Designing a minibinder against the toxin RelE

Target, the addiction module toxin RelE from Bacillales: MSKQKYESEFHPKFFDTLDDATDHMTEEEFSMFYELFEHERKILEKNPYNNSRECKYGILREKGFRTMTFHSKLPKNGTGDMRIIFEVNEETKIVFYFAVGKRINERPRPADDIYSKAENMLKESQWNNN

Starting binder, 81 residues: MIKKGIIIVYLKYKGKNYKGIVYQRGNPLYPMSPRELEKLIEESFDIIIEDENGSTDNLPLEELKDFALEEAIDYLESLLR

Predicted complex (target, then binder):
């Protein structure tokens, strides 16, 4: 019933996406960002479904990825600017963190948008498996 | 108390700016899971799209309403955390 707790694992390129999303930040900005990111990650470990939703489009949807919105800084204003893209393995109870980064509010999604980056990561993996 | 459920979202689609007005039918939303929230929005919201001039004519409504709904869900999720 409810005492399920998930472990975290990270895609090999996950921290590259984190670096890309934060490379412009000062030390203070990064410290704030990391605190907020860790808070959200711990929420996902308790229940990866309650505070996230399925990715809606494209290969991320087809492969069953989920997304979680959060803020990169305080004070929190409006819609969170960041996304964590992940999947859940229920057999092993692992939240698998695929990518993190800034969501750009436009369509078509520009190349710098986190969903675009995550899709490219998936396509590169499929190409390499051939 | 959250004001009657009107969510204003700003959208950029194919280089043009639009305003999405997402109306809640019924009571304001309070602590809910994102799954419950998503279902409620899909069943409980009307969406009006305006271009930069406030016009509703000749708009790509299917794409823009889908975009606006996603933005509204993201906003509501952000309020809950």
């Amino acid at each position: 019933m409810s005492k399920q707790k998930y472990e975290s694992e990270f895609h090999p390129k996950f921290f590259d996406t984190l670096d890309d999303a934060t490379d412009h930040m000062t030390e203070e900005e990064f410290s704030m960002f990391y605190e907020l990111f860790e808070h959200e990650r711990k929420i996902l470990e308790k229940n990866p479904y309650n505070n996230s939703r399925e990715c809606k489009y494209g290969i991320l949807r087809e492969k069953g990825f989920r997304t979680m919105t959060f803020h990169s800084k305080l004070p929190k204003n409006g819609t969170g600017d960041m996304r964590i893209i992940f999947e859940v393995n229920e057999e092993t109870k692992i939240v698998f963190y695929f990518a993190v980064g800034k969501r750009i509010n436009e369509r078509p999604r520009p190349a710098d948008d986190i969903y675009s980056k995550a899709e490219n990561m998936l396509k590169e993996s499929q190409w390499n498996n051939n | 108390m959250i004001k009657k459920g009107i969510i204003i979202v700003y959208l950029k689609y194919k280089g043009k700016n639009y305003k999405g007005i997402v109306y809640q039918r019924g009571n304001p939303l309070y602590p809910m899971s994102p799954r419950e929230l998503e279902k409620l929005i899909e069943e409980s919201f009307d969406i009006i799209i305006e271009d930069e001039n406030g016009s509703t004519d000749n708009l790509p409504l299917e794409e823009l309403k889908d975009f606006a709904l996603e933005e509204a869900i993201d906003y509501l999720e952000s309020l809950l955390r």

The site on RelE consists mostly of loops and is rich in positive charge, including Arg53, Lys56, Arg83, Arg103 and Arg107. The binder meets it with its second helix, its first strand and the start of its first helix. Every structure and binding effect described here is computed rather than measured. Each step makes substitutions in the parent sequence, the best binder so far, and is compared with it.

Step 1. Q: Binder Tyr10, in the first strand, hydrogen-bonds through its backbone to target Asn105. Does Y10F make the association less stable? A: No, predicted stability is about the same. Phenylalanine keeps the bond, so the hydroxyl seems dispensable.

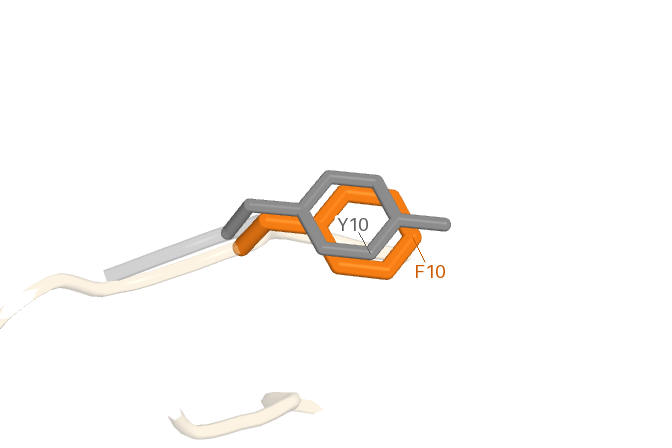
Y10F, with the old side chain gray and the new one orange; target residues, blue in other close-ups, are too distant to draw. Only one of the repeated predictions is pictured each time, with dashes for its possible hydrogen bonds; a bond that most other predictions lack is treated as absent in the text.

Step 2. Q: In the second helix, binder Tyr75 touches target Gly78, binder Glu77 pairs with target Arg53, and binder Ser78 meets target Thr79 and hydrogen-bonds to the Gly80 backbone. How do Y75N, E77W and S78L affect the thermodynamic favourability of binding? A: It is predicted to go down. Asparagine takes over the backbone bond and tryptophan rests against target Asn50 and Asn51, but leucine makes little contact. The lost salt bridge may contribute.

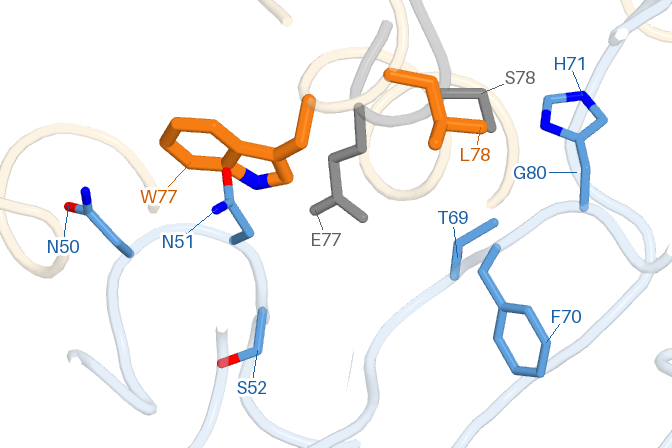
S78L and E77W near target Asn50, Asn51, Thr69, His71 and Gly80.

Step 3. Q: What is the binding outcome of Y10E, at the tyrosine whose backbone bonds to target Asn105? A: No meaningful shift is predicted. The bond persists, apparently indifferent to the added charge.

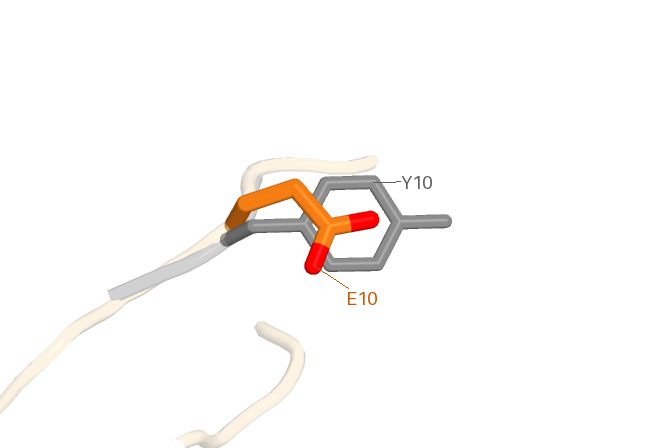
Y10E, with no target residue near enough to draw.

Step 4. Q: Binder Arg35 lies near target Arg66, binder Asp74 pairs with target Arg53 and Arg83, and binder Arg81 engages target Glu40, Asn51, Met68, Thr69 and Lys76. Do R35P, D74F and R81N make the association less stable? A: Yes, modelled stability falls. Proline has no steady contact, asparagine only grazes target Asn51, and phenylalanine lies against target Arg83 and Arg103. Losing salt bridges is a plausible cause.

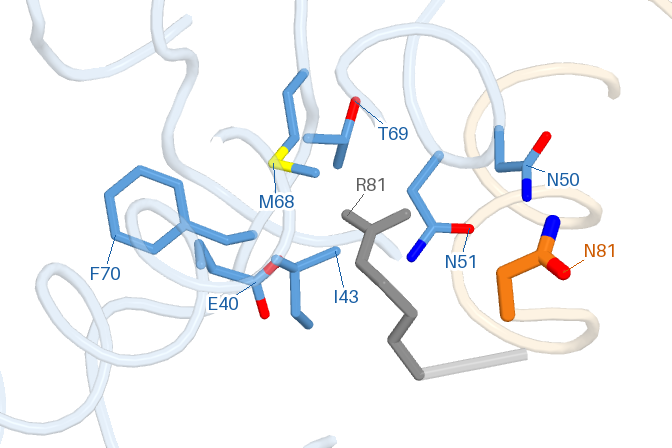
R81N near target Glu40, Asn51, Met68 and Thr69.

Step 5. Q: How is favourability affected by Y10S, which removes the ring from the residue backbone-bonded to target Asn105? A: It is essentially unaffected in the prediction. Serine keeps the bond, as phenylalanine and glutamate do, suggesting that this position works through its main chain.

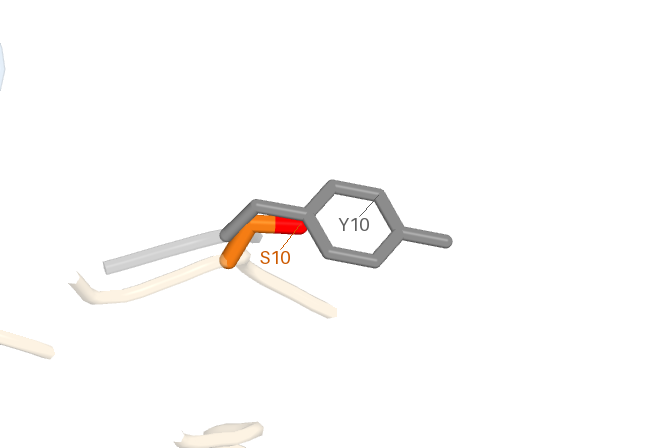
Y10S, with no target residue within drawing range.

Step 6. Q: Binder Lys12 touches target Glu106 and pairs backbones with target Arg107. Binder Glu70 forms salt bridges with target Arg107 and Arg109, as binder Asp74 does with target Arg53 and Arg83. What is the outcome of K12N, E70K and D74L? A: A large reduction in predicted binding. The binder cannot be placed reliably, so its new contacts are unknown. Removing acids and adding a lysine opposite arginines probably spoils the charge match.

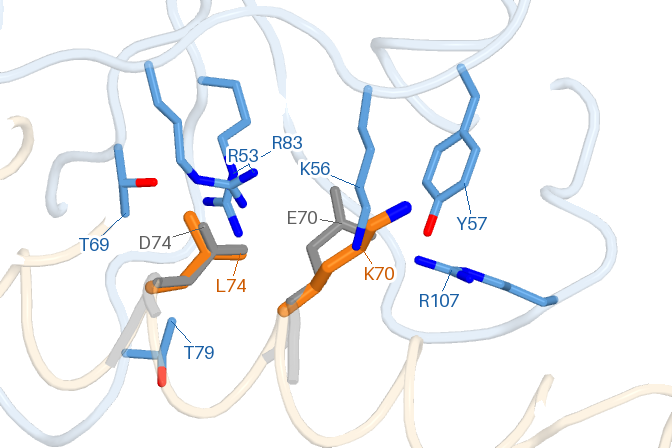
E70K and D74L, laid onto the parent's pose, near target Arg53, Lys56, Arg83 and Arg107.

Step 7. Q: Binder Lys14 pairs backbones with target Arg107, binder Glu38 brushes target Arg53, and binder Glu71 forms a salt bridge with target Arg103. Do K14R, E38R and E71L destabilise the association? A: Yes, it is predicted to be less stable. Binder Arg14 keeps the backbone bond, but binder Arg38 approaches target Lys56, and leucine trades the salt bridge for contact with target Asn105. Extra positive charge likely suits this basic surface poorly.

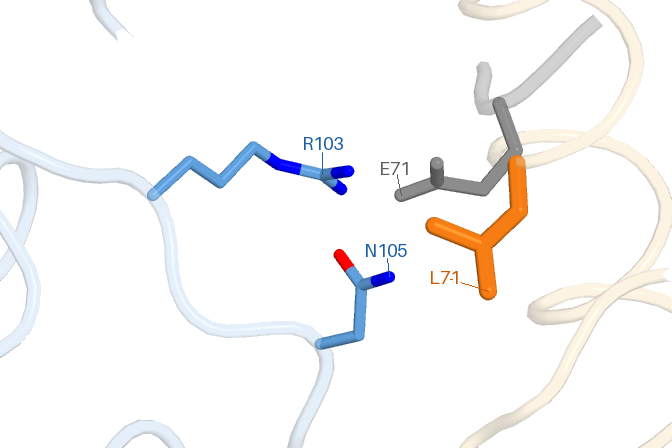
E71L beside target Arg103 and Asn105.

Step 8. Q: The binder's terminal Arg81 forms a salt bridge with target Glu40 and contacts target Asn51, Met68, Thr69 and Lys76. How does R81Q affect favourability? A: Computed favourability hardly moves. Glutamine retains only faint contacts, so arginine's network apparently adds little, perhaps because immobilising a flexible chain end has a cost.

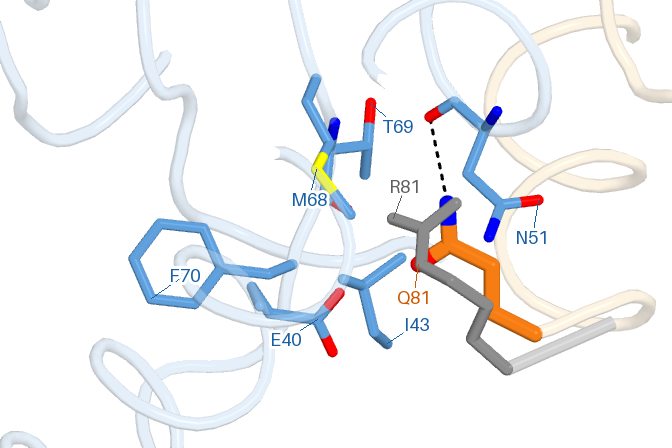
R81Q near target Glu40, Asn51, Met68 and Thr69.

Step 9. Q: Binder Pro34 opens the first helix against target Asn50 and Asn51. What is the outcome of P34N? A: No meaningful shift in modelled binding. Asparagine makes no lasting contact, suggesting that the proline's packing is expendable.

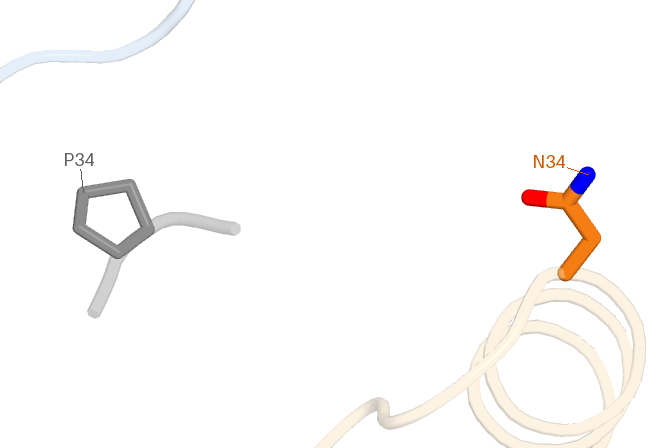
P34N, with the old binder laid onto the new pose and no target residue close enough to draw.

Step 10. Q: Binder Glu38 skims target Arg53, binder Asp74 pairs with target Arg53 and Arg83, and binder Tyr75 touches target Gly78. Do E38M, D74E and Y75E make the association less stable? A: Yes, predicted stability drops. Binder Glu74 keeps the salt bridges and adds target Arg103, but the other new residues make little or no contact, and binder Asp66 loses target Lys56. These losses may outweigh the gain.

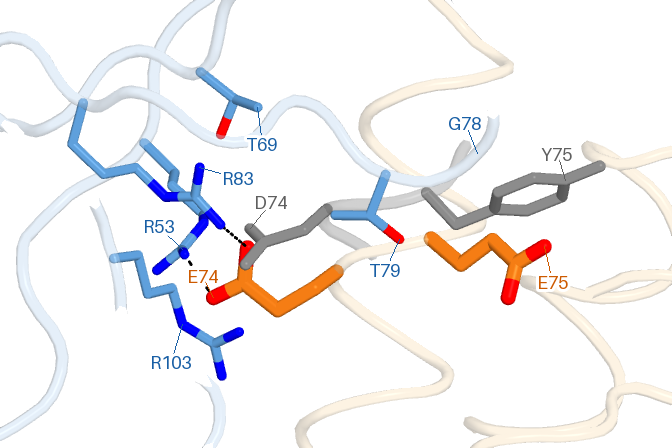
D74E and Y75E near target Arg53, Gly78, Thr79, Arg83 and Arg103.

Step 11. Q: Binder Ser33 touches target Asn50, binder Arg35 sits near target Arg66, and binder Ser78 meets target Thr79 and Gly80. How do S33N, R35Y and S78I affect favourability? A: It goes down in the model. Asparagine and tyrosine find no steady partner, while isoleucine leans on target Thr69 and His71. Like leucine earlier, it lacks a hydroxyl and loses the hydrogen bond to target Gly80, which may be part of the cost.

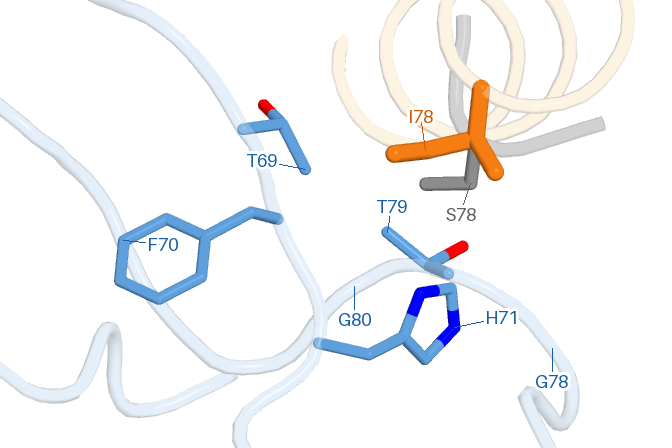
S78I near target Thr69, His71, Thr79 and Gly80.

Step 12. Q: Binder Phe67, in the second helix, lies against target Asn105, Glu106 and Arg107. What is the outcome of F67Y? A: An improvement in predicted binding, and F67Y enters the parent sequence. Tyrosine preserves the packing and adds hydrogen bonds to the target's Asn105 side chain and its Asn105 and Glu106 backbone. The hydroxyl probably helps because the ring already holds it beside polar partners.

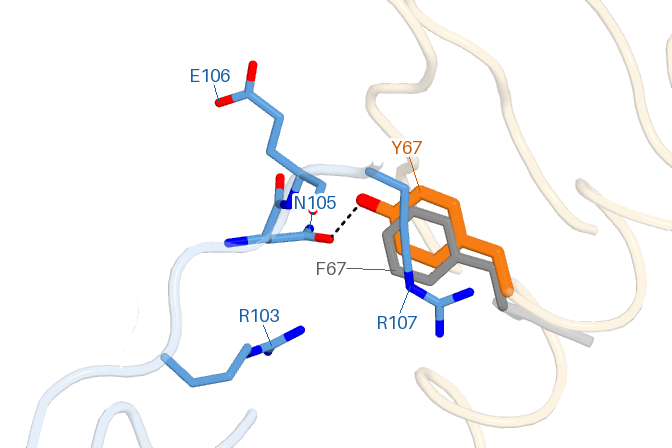
F67Y beside target Arg103, Asn105, Glu106 and Arg107.

Step 13. Q: Binder Ser33 touches target Asn50, binder Tyr75 touches target Gly78, and binder Arg81 engages target Glu40, Asn51, Met68 and Thr69. Do S33Y, Y75Q and R81W destabilise the association? A: No, computed stability is about the same. The new tyrosine still meets target Asn50, while glutamine and tryptophan make only glancing contacts. These positions seem tolerant, though a new hydrogen bond from binder Arg35 to target Asn50 may compensate.

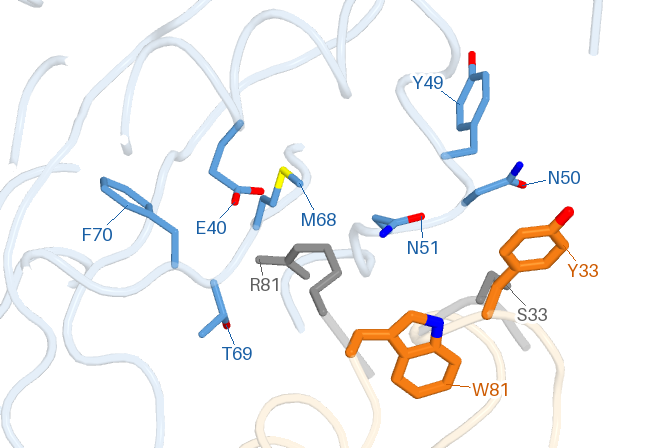
R81W and S33Y near target Glu40, Asn50, Asn51 and Met68.

Step 14. Q: Binder Arg35 pairs with target Glu54, binder Tyr67 bonds to target Asn105 and Glu106, and binder Glu70 pairs with target Arg53, Arg107 and Arg109. How do R35K, Y67E and E70M affect favourability? A: It is predicted to fall sharply. Lysine loses contact, methionine rests on target Lys56, and binder Glu67 pairs with target Arg103 and Arg107. These new salt bridges apparently cannot replace the ring and the original charge pairs.

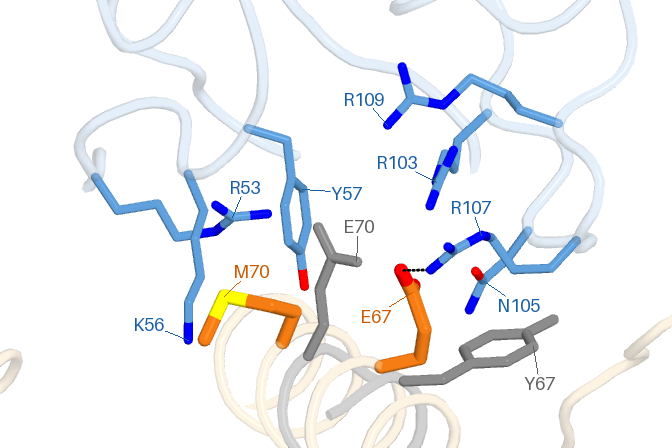
Y67E and E70M near target Arg53, Lys56, Arg103, Arg107 and Arg109.

Step 15. Q: Binder Val9 and Met32 have no steady target contact, while binder Lys12, in the first strand, touches target Glu106 and pairs backbones with target Arg107. What is the outcome of V9K, K12L and M32E? A: A predicted improvement, and all three join the parent sequence. Binder Lys9 hydrogen-bonds to target Thr79, leucine keeps the old contacts, and glutamate remains unengaged in its loop. Neighbouring binder Ser33 gains a bond to the target's Asn50 backbone. New hydrogen bonds or a more negative net charge may help, but no substitution is tested alone.

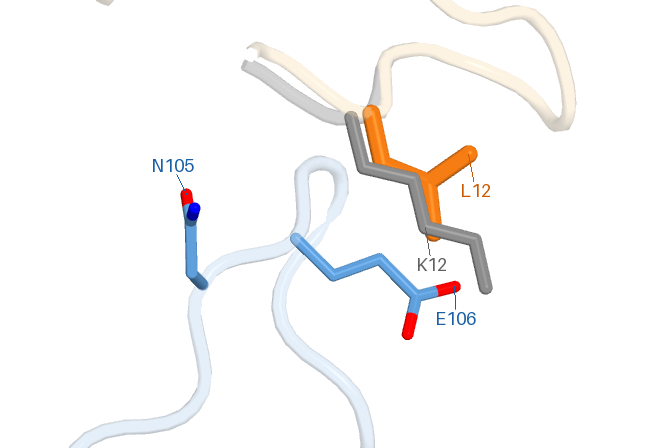
K12L beside target Asn105 and Glu106.

Step 16. Q: Binder Tyr10 bonds to target Asn105, and binder Ile73 touches target Arg53. Binder Asp66 pairs with target Lys56 and Arg107 and hydrogen-bonds to target Tyr57. Do Y10S, D66L and I73W make the association less stable? A: Yes, far less stable in the prediction. Serine keeps the backbone bond, but leucine and tryptophan scarcely reach target Tyr57 and Arg53. Since Y10S alone is neutral in step 5, the lost acid or the bulky tryptophan is the likelier cause.

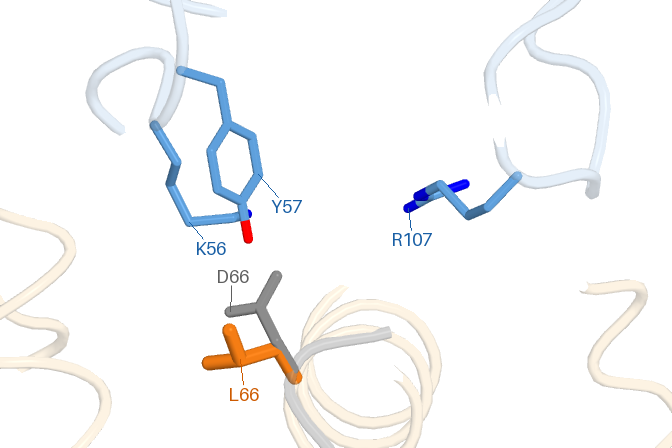
D66L near target Lys56, Tyr57 and Arg107.

Step 17. Q: Binder Leu12 contacts target Glu106 and Arg107, and binder Arg35 grazes target Tyr49, Ser52 and Arg53. Binder Glu70 now pairs with target Arg53 and Lys56 and rests against target Tyr57. How do L12Y, R35Q and E70D affect favourability? A: Modelled favourability drops steeply. Tyrosine keeps leucine's contacts, glutamine bonds to the target's Glu54 backbone, and aspartate switches to target Arg103 and Arg107. Binder Tyr10 and Tyr67 lose hydrogen bonding to target Asn105. The shorter acid may unsettle the fit, although its effect is not isolated.

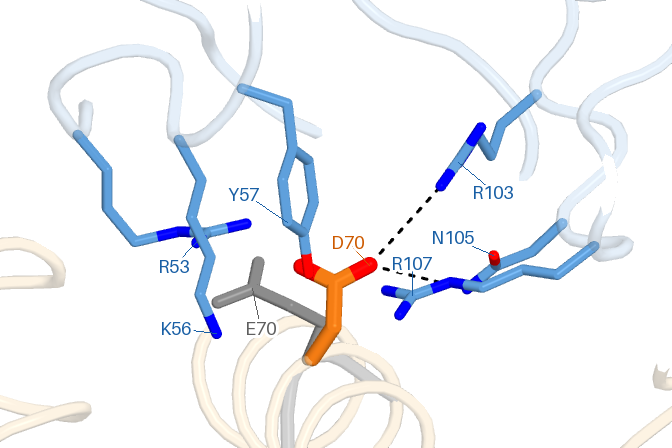
E70D near target Arg53, Lys56, Tyr57, Arg103 and Arg107.

Step 18. Q: Binder Arg35, in the first helix, only brushes target Tyr49, Ser52 and Arg53. What is the outcome of R35E? A: A reduction in predicted binding. Glutamate pairs with target Arg66 and touches target Arg53, but approaches the like-charged target Glu54. Binder Ser33 and Glu38 lose their respective bonds to target Asn50 and Lys56. Repulsion and local rearrangement may outweigh the new pairing.

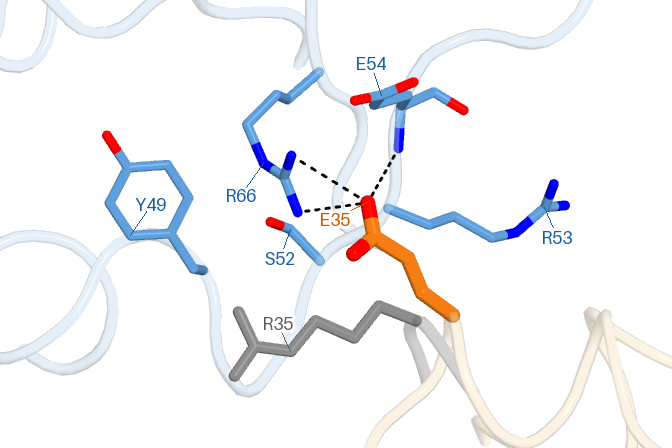
R35E near target Arg53, Glu54 and Arg66.

The best design carries V9K, K12L, M32E and F67Y. It has a confidently modelled interface and is predicted to bind better than the starting binder.

Final sequence: MIKKGIIIKYLLYKGKNYKGIVYQRGNPLYPESPRELEKLIEESFDIIIEDENGSTDNLPLEELKDYALEEAIDYLESLLR

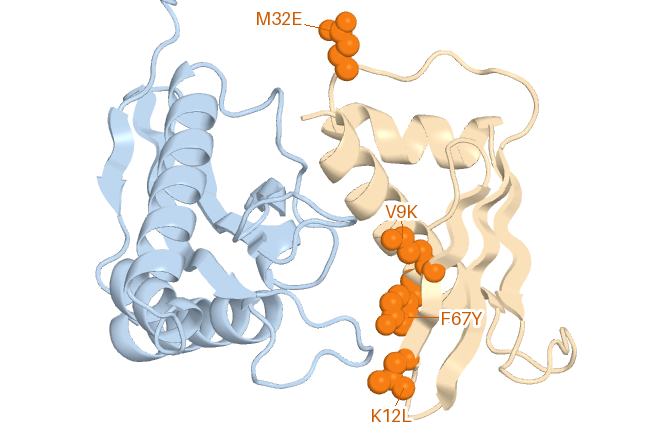
The final complex, with the target pale blue, the binder pale orange and the substituted side chains as orange spheres.

The predictions favour an acidic second helix facing RelE's basic residues: binder Asp66, Glu70, Glu71, Asp74 and Glu77. Every variant that removes or resizes one fares worse, though always alongside other substitutions. They also favour tyrosine at binder position 67, combining ring packing with hydrogen bonds to target Asn105 and Glu106, and probably a small hydrogen-bonding residue at binder position 78.

The binder's first strand and adjoining loop hold target Asn105 and Arg107 largely through the backbone at positions 10, 12 and 14. Binder Lys9, Leu12 and Glu32 are favoured as a set, while binder positions 10, 34 and 81 tolerate the single substitutions tried. The predictions argue against hydrophobic or positive replacements for the helix acids, larger nonpolar residues at binder position 78, and glutamate at binder position 35, where even this basic target presents an acid of its own.